Q: A phenylalanine sits in the binding site of this target, the SH3b domain of dipeptidyl-peptidase 6 from Lysinibacillus sphaericus. How does the 85-residue minibinder meet it?

The target sequence is: QKAQHVIGQRFADVLQEPKIQSTKIITLVKGSILYNVDSDTTSNTPWTAVQLATGEIGYLRSQWLHPKI

The starting binder is: SQKLYEAMVDTLNDLLNIVDDDDLITGIRTIQDALYAGTDLVASFAKQAKTVLRKFRNSVKNAAPDSDIGRRAKNIDLSAIDAAQ

Predicted structure:
Amino acid sequence: QKAQHVIGQRFADVLQEPKIQSTKIITLVKGSILYNVDSDTTSNTPWTAVQLATGEIGYLRSQWLHPKI
Amino acid sequence: SQKLYEAMVDTLNDLLNIVDDDDLITGIRTIQDALYAGTDLVASFAKQAKTVLRKFRNSVKNAAPDSDIGRRAKNIDLSAIDAAQ
């Protein structure tokens, strides 16, 4: 299910690949809103794919995201 | 391994939620960036990282000893940093 999610960490680094040793694309800040995020992925997997405003796909630690209800 | 690096990045990120010292914030962010780059920790960098983590661990133990962040702070694994020395 797709939902809006919010960044709950002071800094949330978006990486190019779903692994730590990866290139940082951008850092999001607490309160940043992400659209059309898969809630099942955020709840069940350690990495969540997000589409950035540039159109690029990046990866966040799922625990840094919270569904916006 | 990836799980160790994930734990280090996640713990450091949780620490950033409660640190209010700009030098500590910069130090923690530098450590995270080194982990992303896969850079082996050199002795001077490892000493800085241990100092930052030690200062943070002491602060959290006094302020929030029974919280999730307090427990994570106690469990920060410094062995990778020690091996770089």
């Amino acid at each position: 299910q797709k939902a809006q999610h919010v960044i709950g960490q002071r800094f949330a680094d978006v990486l190019q690949e779903p692994k730590i040793q990866s290139t940082k694309i951008i850092t999001l800040v607490k309160g940043s809103i992400l659209y059309n995020v898969d809630s099942d992925t955020t709840s069940n997997t350690p990495w969540t794919a997000v589409q950035l405003a540039t159109g690029e796909i990046g990866y966040l630690r799922s625990q840094w995201l919270h569904p916006k209800i | 391994s990836q799980k160790l690096y994930e734990a280090m990045v996640d713990t450091l990120n949780d620490l950033l939620n409660i640190v209010d010292d700009d030098d500590l914030i910069t130090g923690i962010r530098t450590i995270q960036d080194a982990l992303y780059a896969g850079t082996d920790l050199v002795a001077s960098f490892a000493k800085q990282a241990k100092t930052v983590l030690r200062k943070f661990r002491n602060s959290v133990k006094n302020a929030a000893p029974d919280s999730d962040i307090g427990r994570r702070a106690k469990n920060i694994d410094l062995s990778a940093i020690d091996a770089a020395q």

A: That ring, target Phe11, touches both binder helices 1 and 2. Helix 1 also covers target Ile20 and Trp64 and pairs two acids with target Arg61, while helix 2 reaches target Asp13 and Lys24. All structures and effects here are computed predictions, with no binding measurements behind them.

Q: What does the binder mutant Asp40Ser + Ile69Leu do?

A: Predicted affinity is about the same, so the starting binder remains the current lead. Neither loop position 40 nor position 69 in helix 4 has a lasting target contact, before or after.

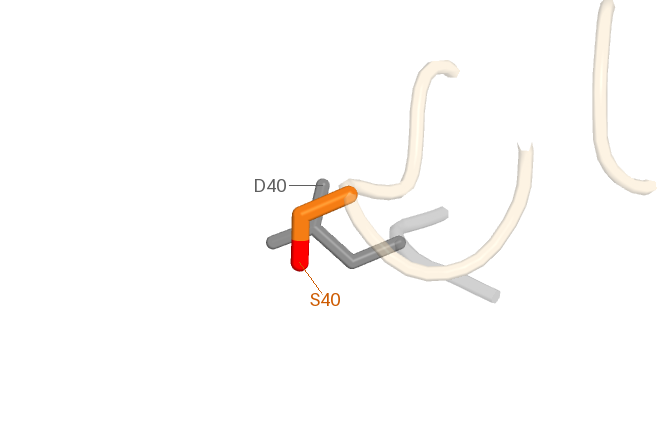
Asp40Ser is shown with the old side chain gray and the new one orange; target residues, blue in close-ups, are too distant to appear. Dashes in these pictures mark polar contacts in a single prediction; the text goes by what most predictions agree on, which may be fewer bonds.

Q: And Asn13Phe + Val19Lys?

A: This mutant is predicted to bind far worse. Binder Asn13, in helix 1, hydrogen-bonds to target Gln9 and the Phe11 backbone and rests against target Trp64. The loop backbone at binder Val19 bonds to target Arg10. Phenylalanine cannot supply an amide's hydrogen bonds, which may matter, but the mutant cannot be placed reliably and either mutation could be responsible.

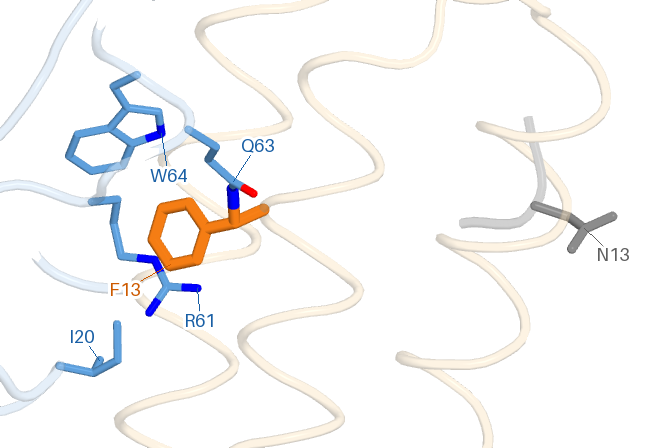
Asn13Phe is shown near target Ile20, Arg61, Gln63 and Trp64, with the old binder overlaid on the new pose.

Q: What about Tyr5Leu + Gln48Glu + Arg72Met + Asp82Glu?

A: They are expected to make little difference and are not kept. In helix 1, leucine lies against target Ile20 and Gln21 as tyrosine does, suggesting the ring is dispensable. The other positions, in helices 3 to 5, lie outside the interface.

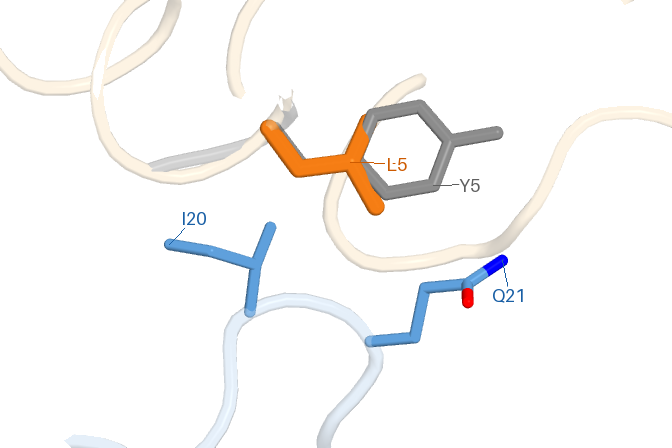
Tyr5Leu appears beside target Ile20 and Gln21.

Q: How does Gln2Glu + Leu15Met fare?

A: It slightly outperforms the current lead in silico and replaces it. At the start of helix 1, Glu2 keeps the contact with target Lys19 and adds a hydrogen bond to the target's Ile20 backbone. An acid plausibly suits that lysine's neighborhood, although binder Met15, which makes no steady contact, could contribute indirectly.

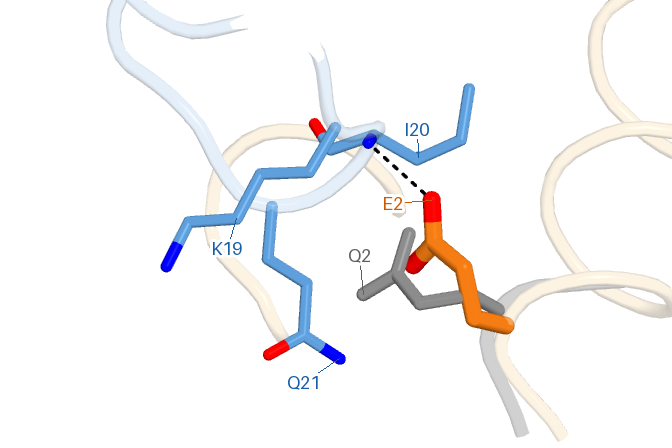
Gln2Glu is drawn with target Lys19, Ile20 and Gln21.

Q: What happens with Asn13Ile + Asp14Lys + Asn17Tyr + Gly38Ser?

A: Predicted affinity is far lower. In the current lead, both helix 1 asparagines hydrogen-bond to target Gln9 and the nearby backbone, while binder Asp14 and Gly38 only graze the target. Losing both amides is a plausible cause, but there is no trustworthy model of the new complex.

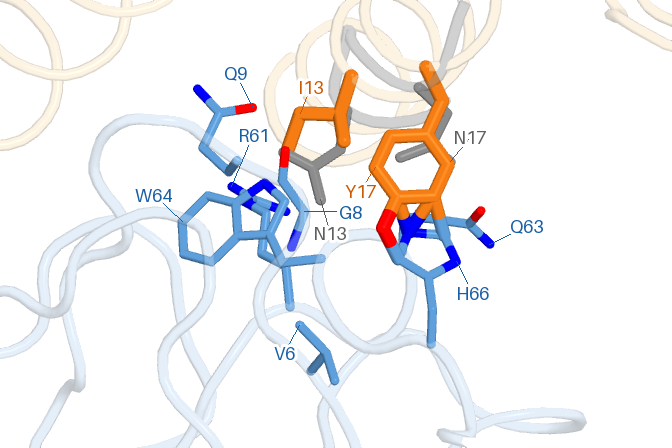
Asn17Tyr and Asn13Ile are shown near target Gly8, Gln9, Gln63 and Trp64, with the old binder overlaid on the new pose.

Q: And Glu6Tyr + Asn13Tyr + Asp14His + Leu16Glu?

A: This is expected to be a much weaker binder. All four sit in helix 1. Tyr6 still bonds to target Trp47 but loses the salt bridge to target Arg61. Tyr13 gives up the bond to the target's Phe11 backbone and reaches target Asp13 instead. Binder positions 14 and 16 keep their contacts, while Glu2 and Tyr5 lose theirs, so the new rings may unseat the start of the helix.

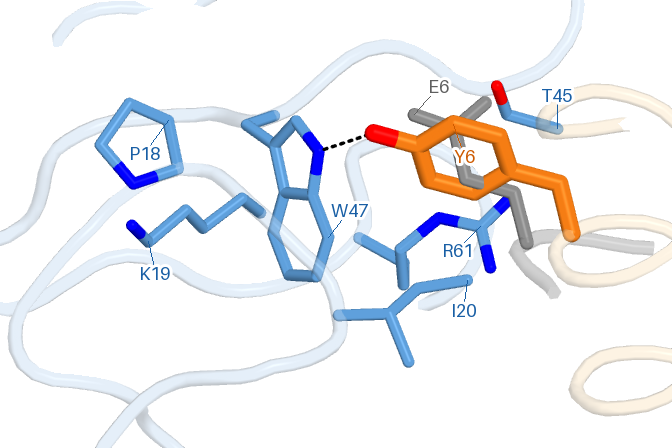
Glu6Tyr is shown among target Ile20, Thr45, Trp47 and Arg61.

Q: What does Tyr5Val + Val19Ser do?

A: It roughly ties the current lead in silico and is set aside. Binder Val5 still touches target Ile20, and Ser19 keeps the bond to target Arg10, presumably because it uses the binder's backbone. Binder Glu2 loses its contacts without evident cost.

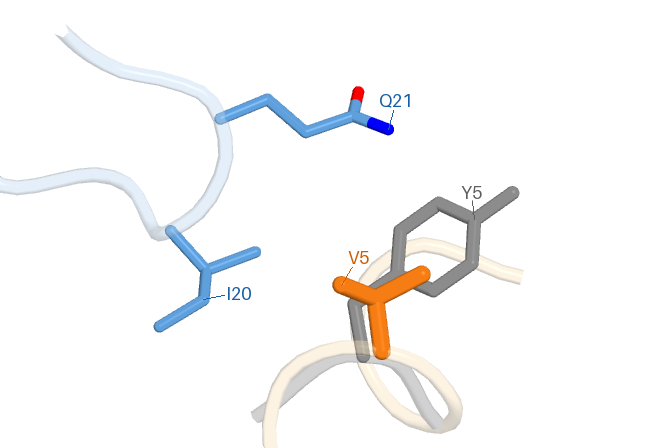
Tyr5Val appears beside target Ile20 and Gln21.

Q: How about Tyr5Leu + Thr30Asn + Ile69Leu?

A: The combination is expected to help slightly and becomes the current lead. Binder Leu5 touches target Ile20 and Gln21, where tyrosine in the preceding lead reaches only Ile20. Positions 30 and 69, in helices 2 and 4, stay off the target. Tyr5Leu and Ile69Leu each appear in an earlier neutral mutant, and the source of the gain is unclear.

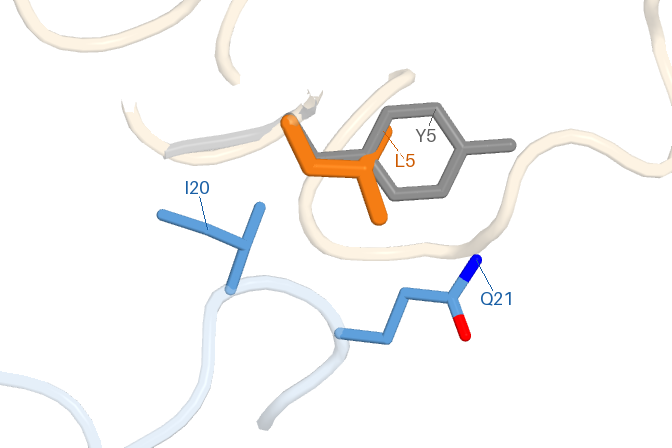
Tyr5Leu is drawn with target Ile20 and Gln21.

Q: And Gly27Ala + Thr39Gln?

A: That pair is predicted to bind worse. Neither position, in helix 2 and the following loop, holds a target contact before or after, so the contacts do not explain the loss.

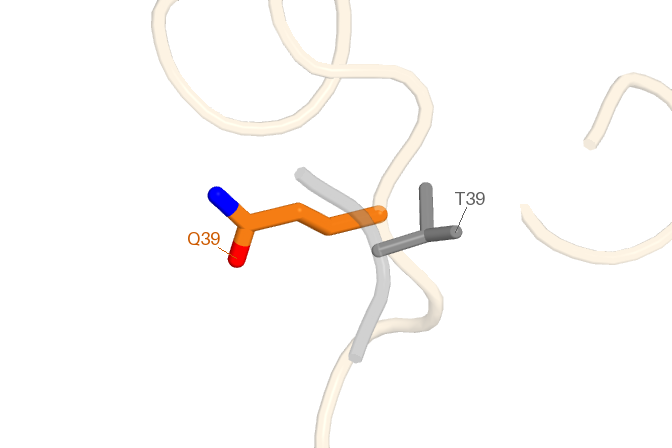
Thr39Gln is shown with the old binder overlaid on the new pose and no target residue in range.

Q: What comes of Leu5Ile + Leu16Lys?

A: Predicted affinity is probably lower. Binder Ile5 keeps target Ile20 but loses Gln21, and binder Glu2 loses its contacts. Further along helix 1, Lys16 retains leucine's backbone bond to target Arg10 and its contact with Phe11. A positive charge near that arginine may be unwelcome, but the two mutations cannot be separated.

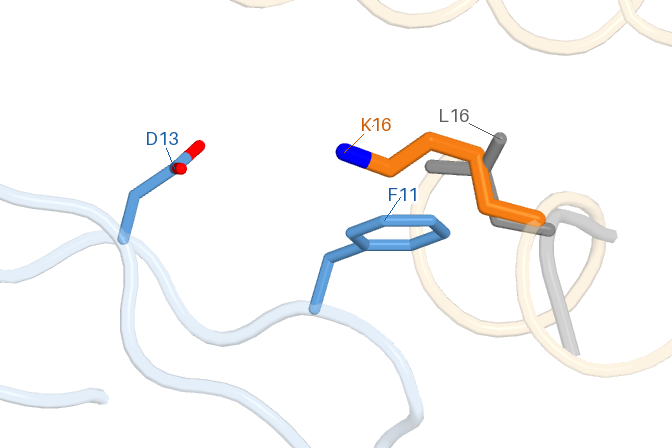
Leu16Lys appears with target Phe11 and Asp13.

Q: What about Leu16Ala + Arg29Lys?

A: Predicted binding is essentially unchanged, and the current lead stays. Binder Ala16 preserves the contacts with target Arg10 and Phe11. In helix 2, Lys29 still touches that ring but lacks arginine's salt bridge to target Asp13 and hydrogen bond to Thr27. It also avoids a close approach to the positive target Lys24, which may offset those losses.

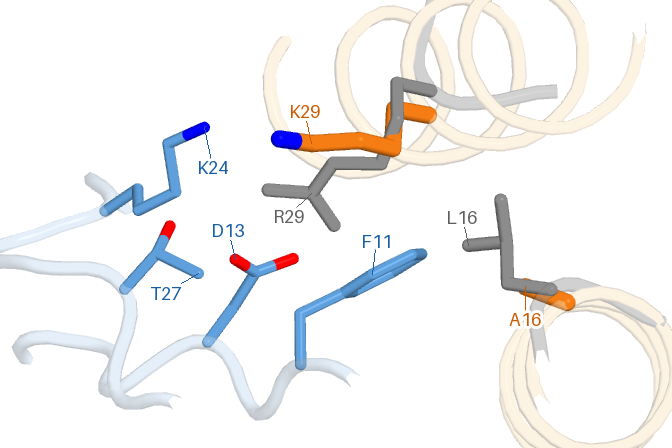
Arg29Lys and Leu16Ala are drawn with target Phe11, Asp13, Lys24 and Thr27.

Q: How does Asn17Gln + Tyr36Lys do?

A: It underperforms in silico. Binder Tyr36, in helix 2, lies against target Asp13, Leu15 and Ile20, hydrogen-bonds to that aspartate and pairs backbones with target Ser22. Lysine gains a salt bridge to the aspartate but loses the Ile20 and Ser22 contacts, suggesting charge is no substitute for the ring's fit. Binder Gln17 also loses the bond to target Gln9.

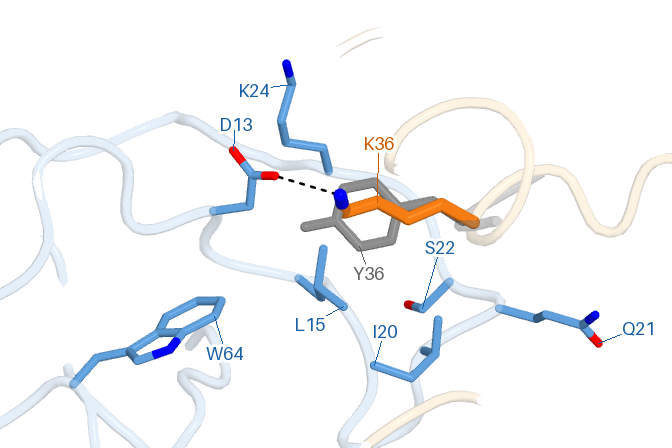
Tyr36Lys is shown among target Asp13, Leu15, Ile20 and Ser22.

Q: And Asn13Ala + Asp20Gly + Asp33Trp?

A: These mutations are expected to hurt greatly. Binder Ala13 has only a backbone bond to target Gln9 in place of asparagine's network. Two salt bridges also vanish, from binder loop residue Asp20 to target Arg10 and from Asp33 in helix 2 to target Lys24. Any of these polar losses could contribute.

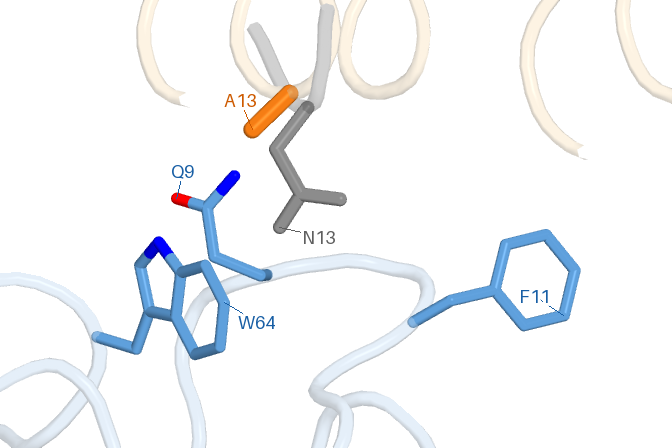
Asn13Ala appears with target Gln9, Phe11 and Trp64.

Q: What does Glu2His + Leu35Phe do?

A: It is expected to be a weaker binder. Histidine loses glutamate's hold on target Lys19 and the Ile20 backbone, while position 35 in helix 2 only brushes the target with either side chain. The missing acid seems the likelier cause, though the same contacts disappear harmlessly in Tyr5Val + Val19Ser.

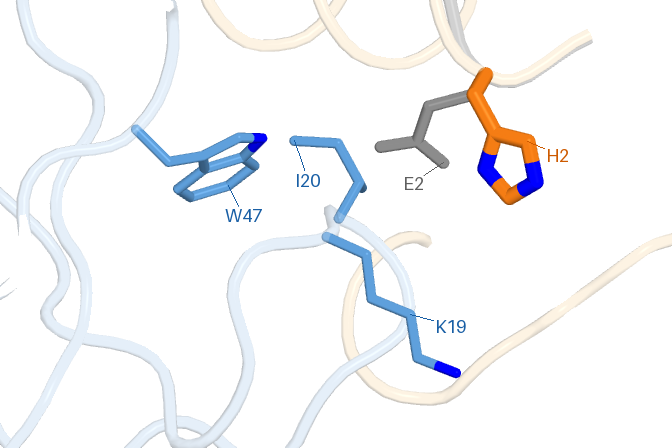
Glu2His is drawn with target Lys19, Ile20 and Trp47.

Q: How about Asn17Asp + Tyr36Ser?

A: Predicted affinity is lower. Binder Asp17 keeps the bond to the target's Arg10 backbone but loses target Gln9. Binder Ser36 finds a bond to the target's Ile20 backbone, yet seems too small to cover the surface that tyrosine does.

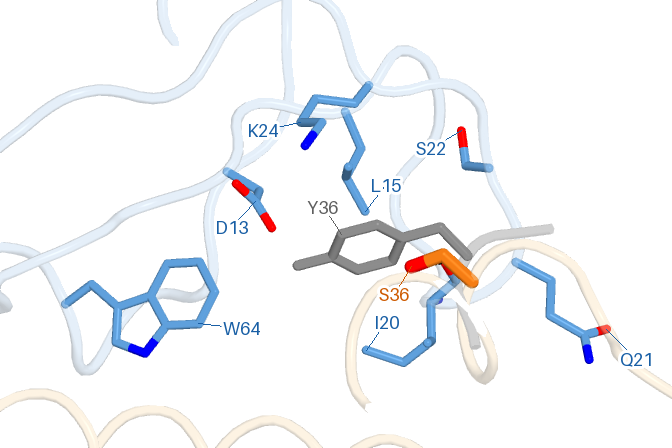
Tyr36Ser is shown among target Asp13, Leu15, Ile20 and Ser22.

Q: And Leu12Tyr + Val42Thr + Ala43Lys + Ala64Pro?

A: This mutant is predicted to bind better and becomes the current lead. None of these positions steadily touches the target, before or after, so contacts offer no explanation. Proline might stiffen its loop, or the changes in helix 1 and around the start of helix 3 might settle the fold.

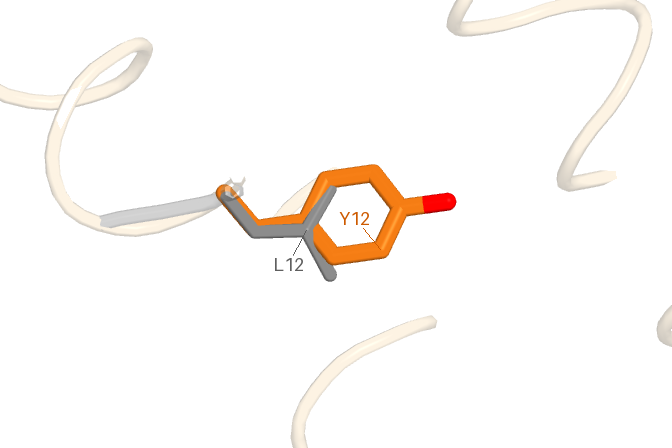
Leu12Tyr is shown with no target residue near enough to draw.

Q: What happens with Ile31Leu + Thr39Gln?

A: Predicted affinity is slightly higher, and both are carried forward. Position 31 in helix 2 and loop position 39 remain outside the interface, leaving the gain unexplained. Thr39Gln also occurs in the underperforming pair with Gly27Ala, so its partner or the surrounding sequence appears to matter.

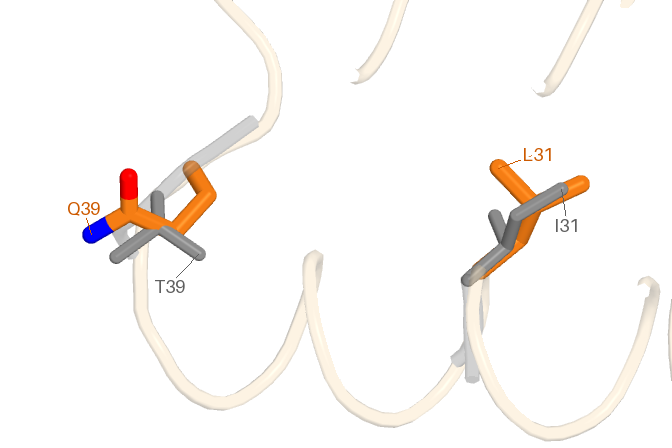
Ile31Leu and Thr39Gln are shown with no target residue in range.

Q: Which design comes out best overall?

A: That latest lead, which is predicted to bind far better than the start: SEKLLEAMVDTYNDMLNIVDDDDLITGIRNLQDALYAGQDLTKSFAKQAKTVLRKFRNSVKNAPPDSDLGRRAKNIDLSAIDAAQ

It carries Gln2Glu + Tyr5Leu + Leu12Tyr + Leu15Met + Thr30Asn + Ile31Leu + Thr39Gln + Val42Thr + Ala43Lys + Ala64Pro + Ile69Leu. Of these, only positions 2 and 5 belong to its confidently modelled interface.

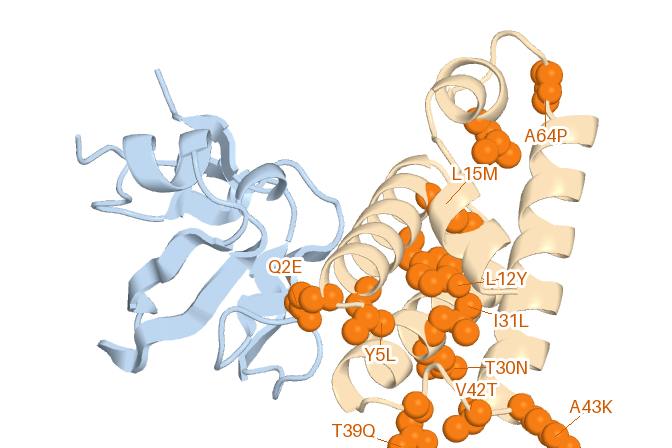
The final complex shows the target in pale blue and the binder in pale orange, with side chains that differ from the start as orange spheres.

Q: So what does this target want from a binder?

A: The predictions favor asparagines at binder positions 13 and 17, bonding to target Gln9 and the adjoining backbone, and tyrosine at 36, spanning target Asp13, Leu15 and Ile20. They favor acids facing the target's bases: binder Glu2 by Lys19, Glu6 and Asp10 by Arg61, and Asp33 by Lys24. Nonpolar binder Leu5, Val9 and Ile25 cover target Ile20, Trp64 and Phe11, though binder positions 9, 10 and 25 are never varied.

Binder position 5 accepts tyrosine, leucine or valine, and alanine at 16, serine at 19 and lysine at 29 appear tolerated. The predictions disfavor mutants that replace binder Asn13 most sharply, along with those that remove the interface acids or change Asn17 and Tyr36 together. Because mutations come in groups, each preference is an inference.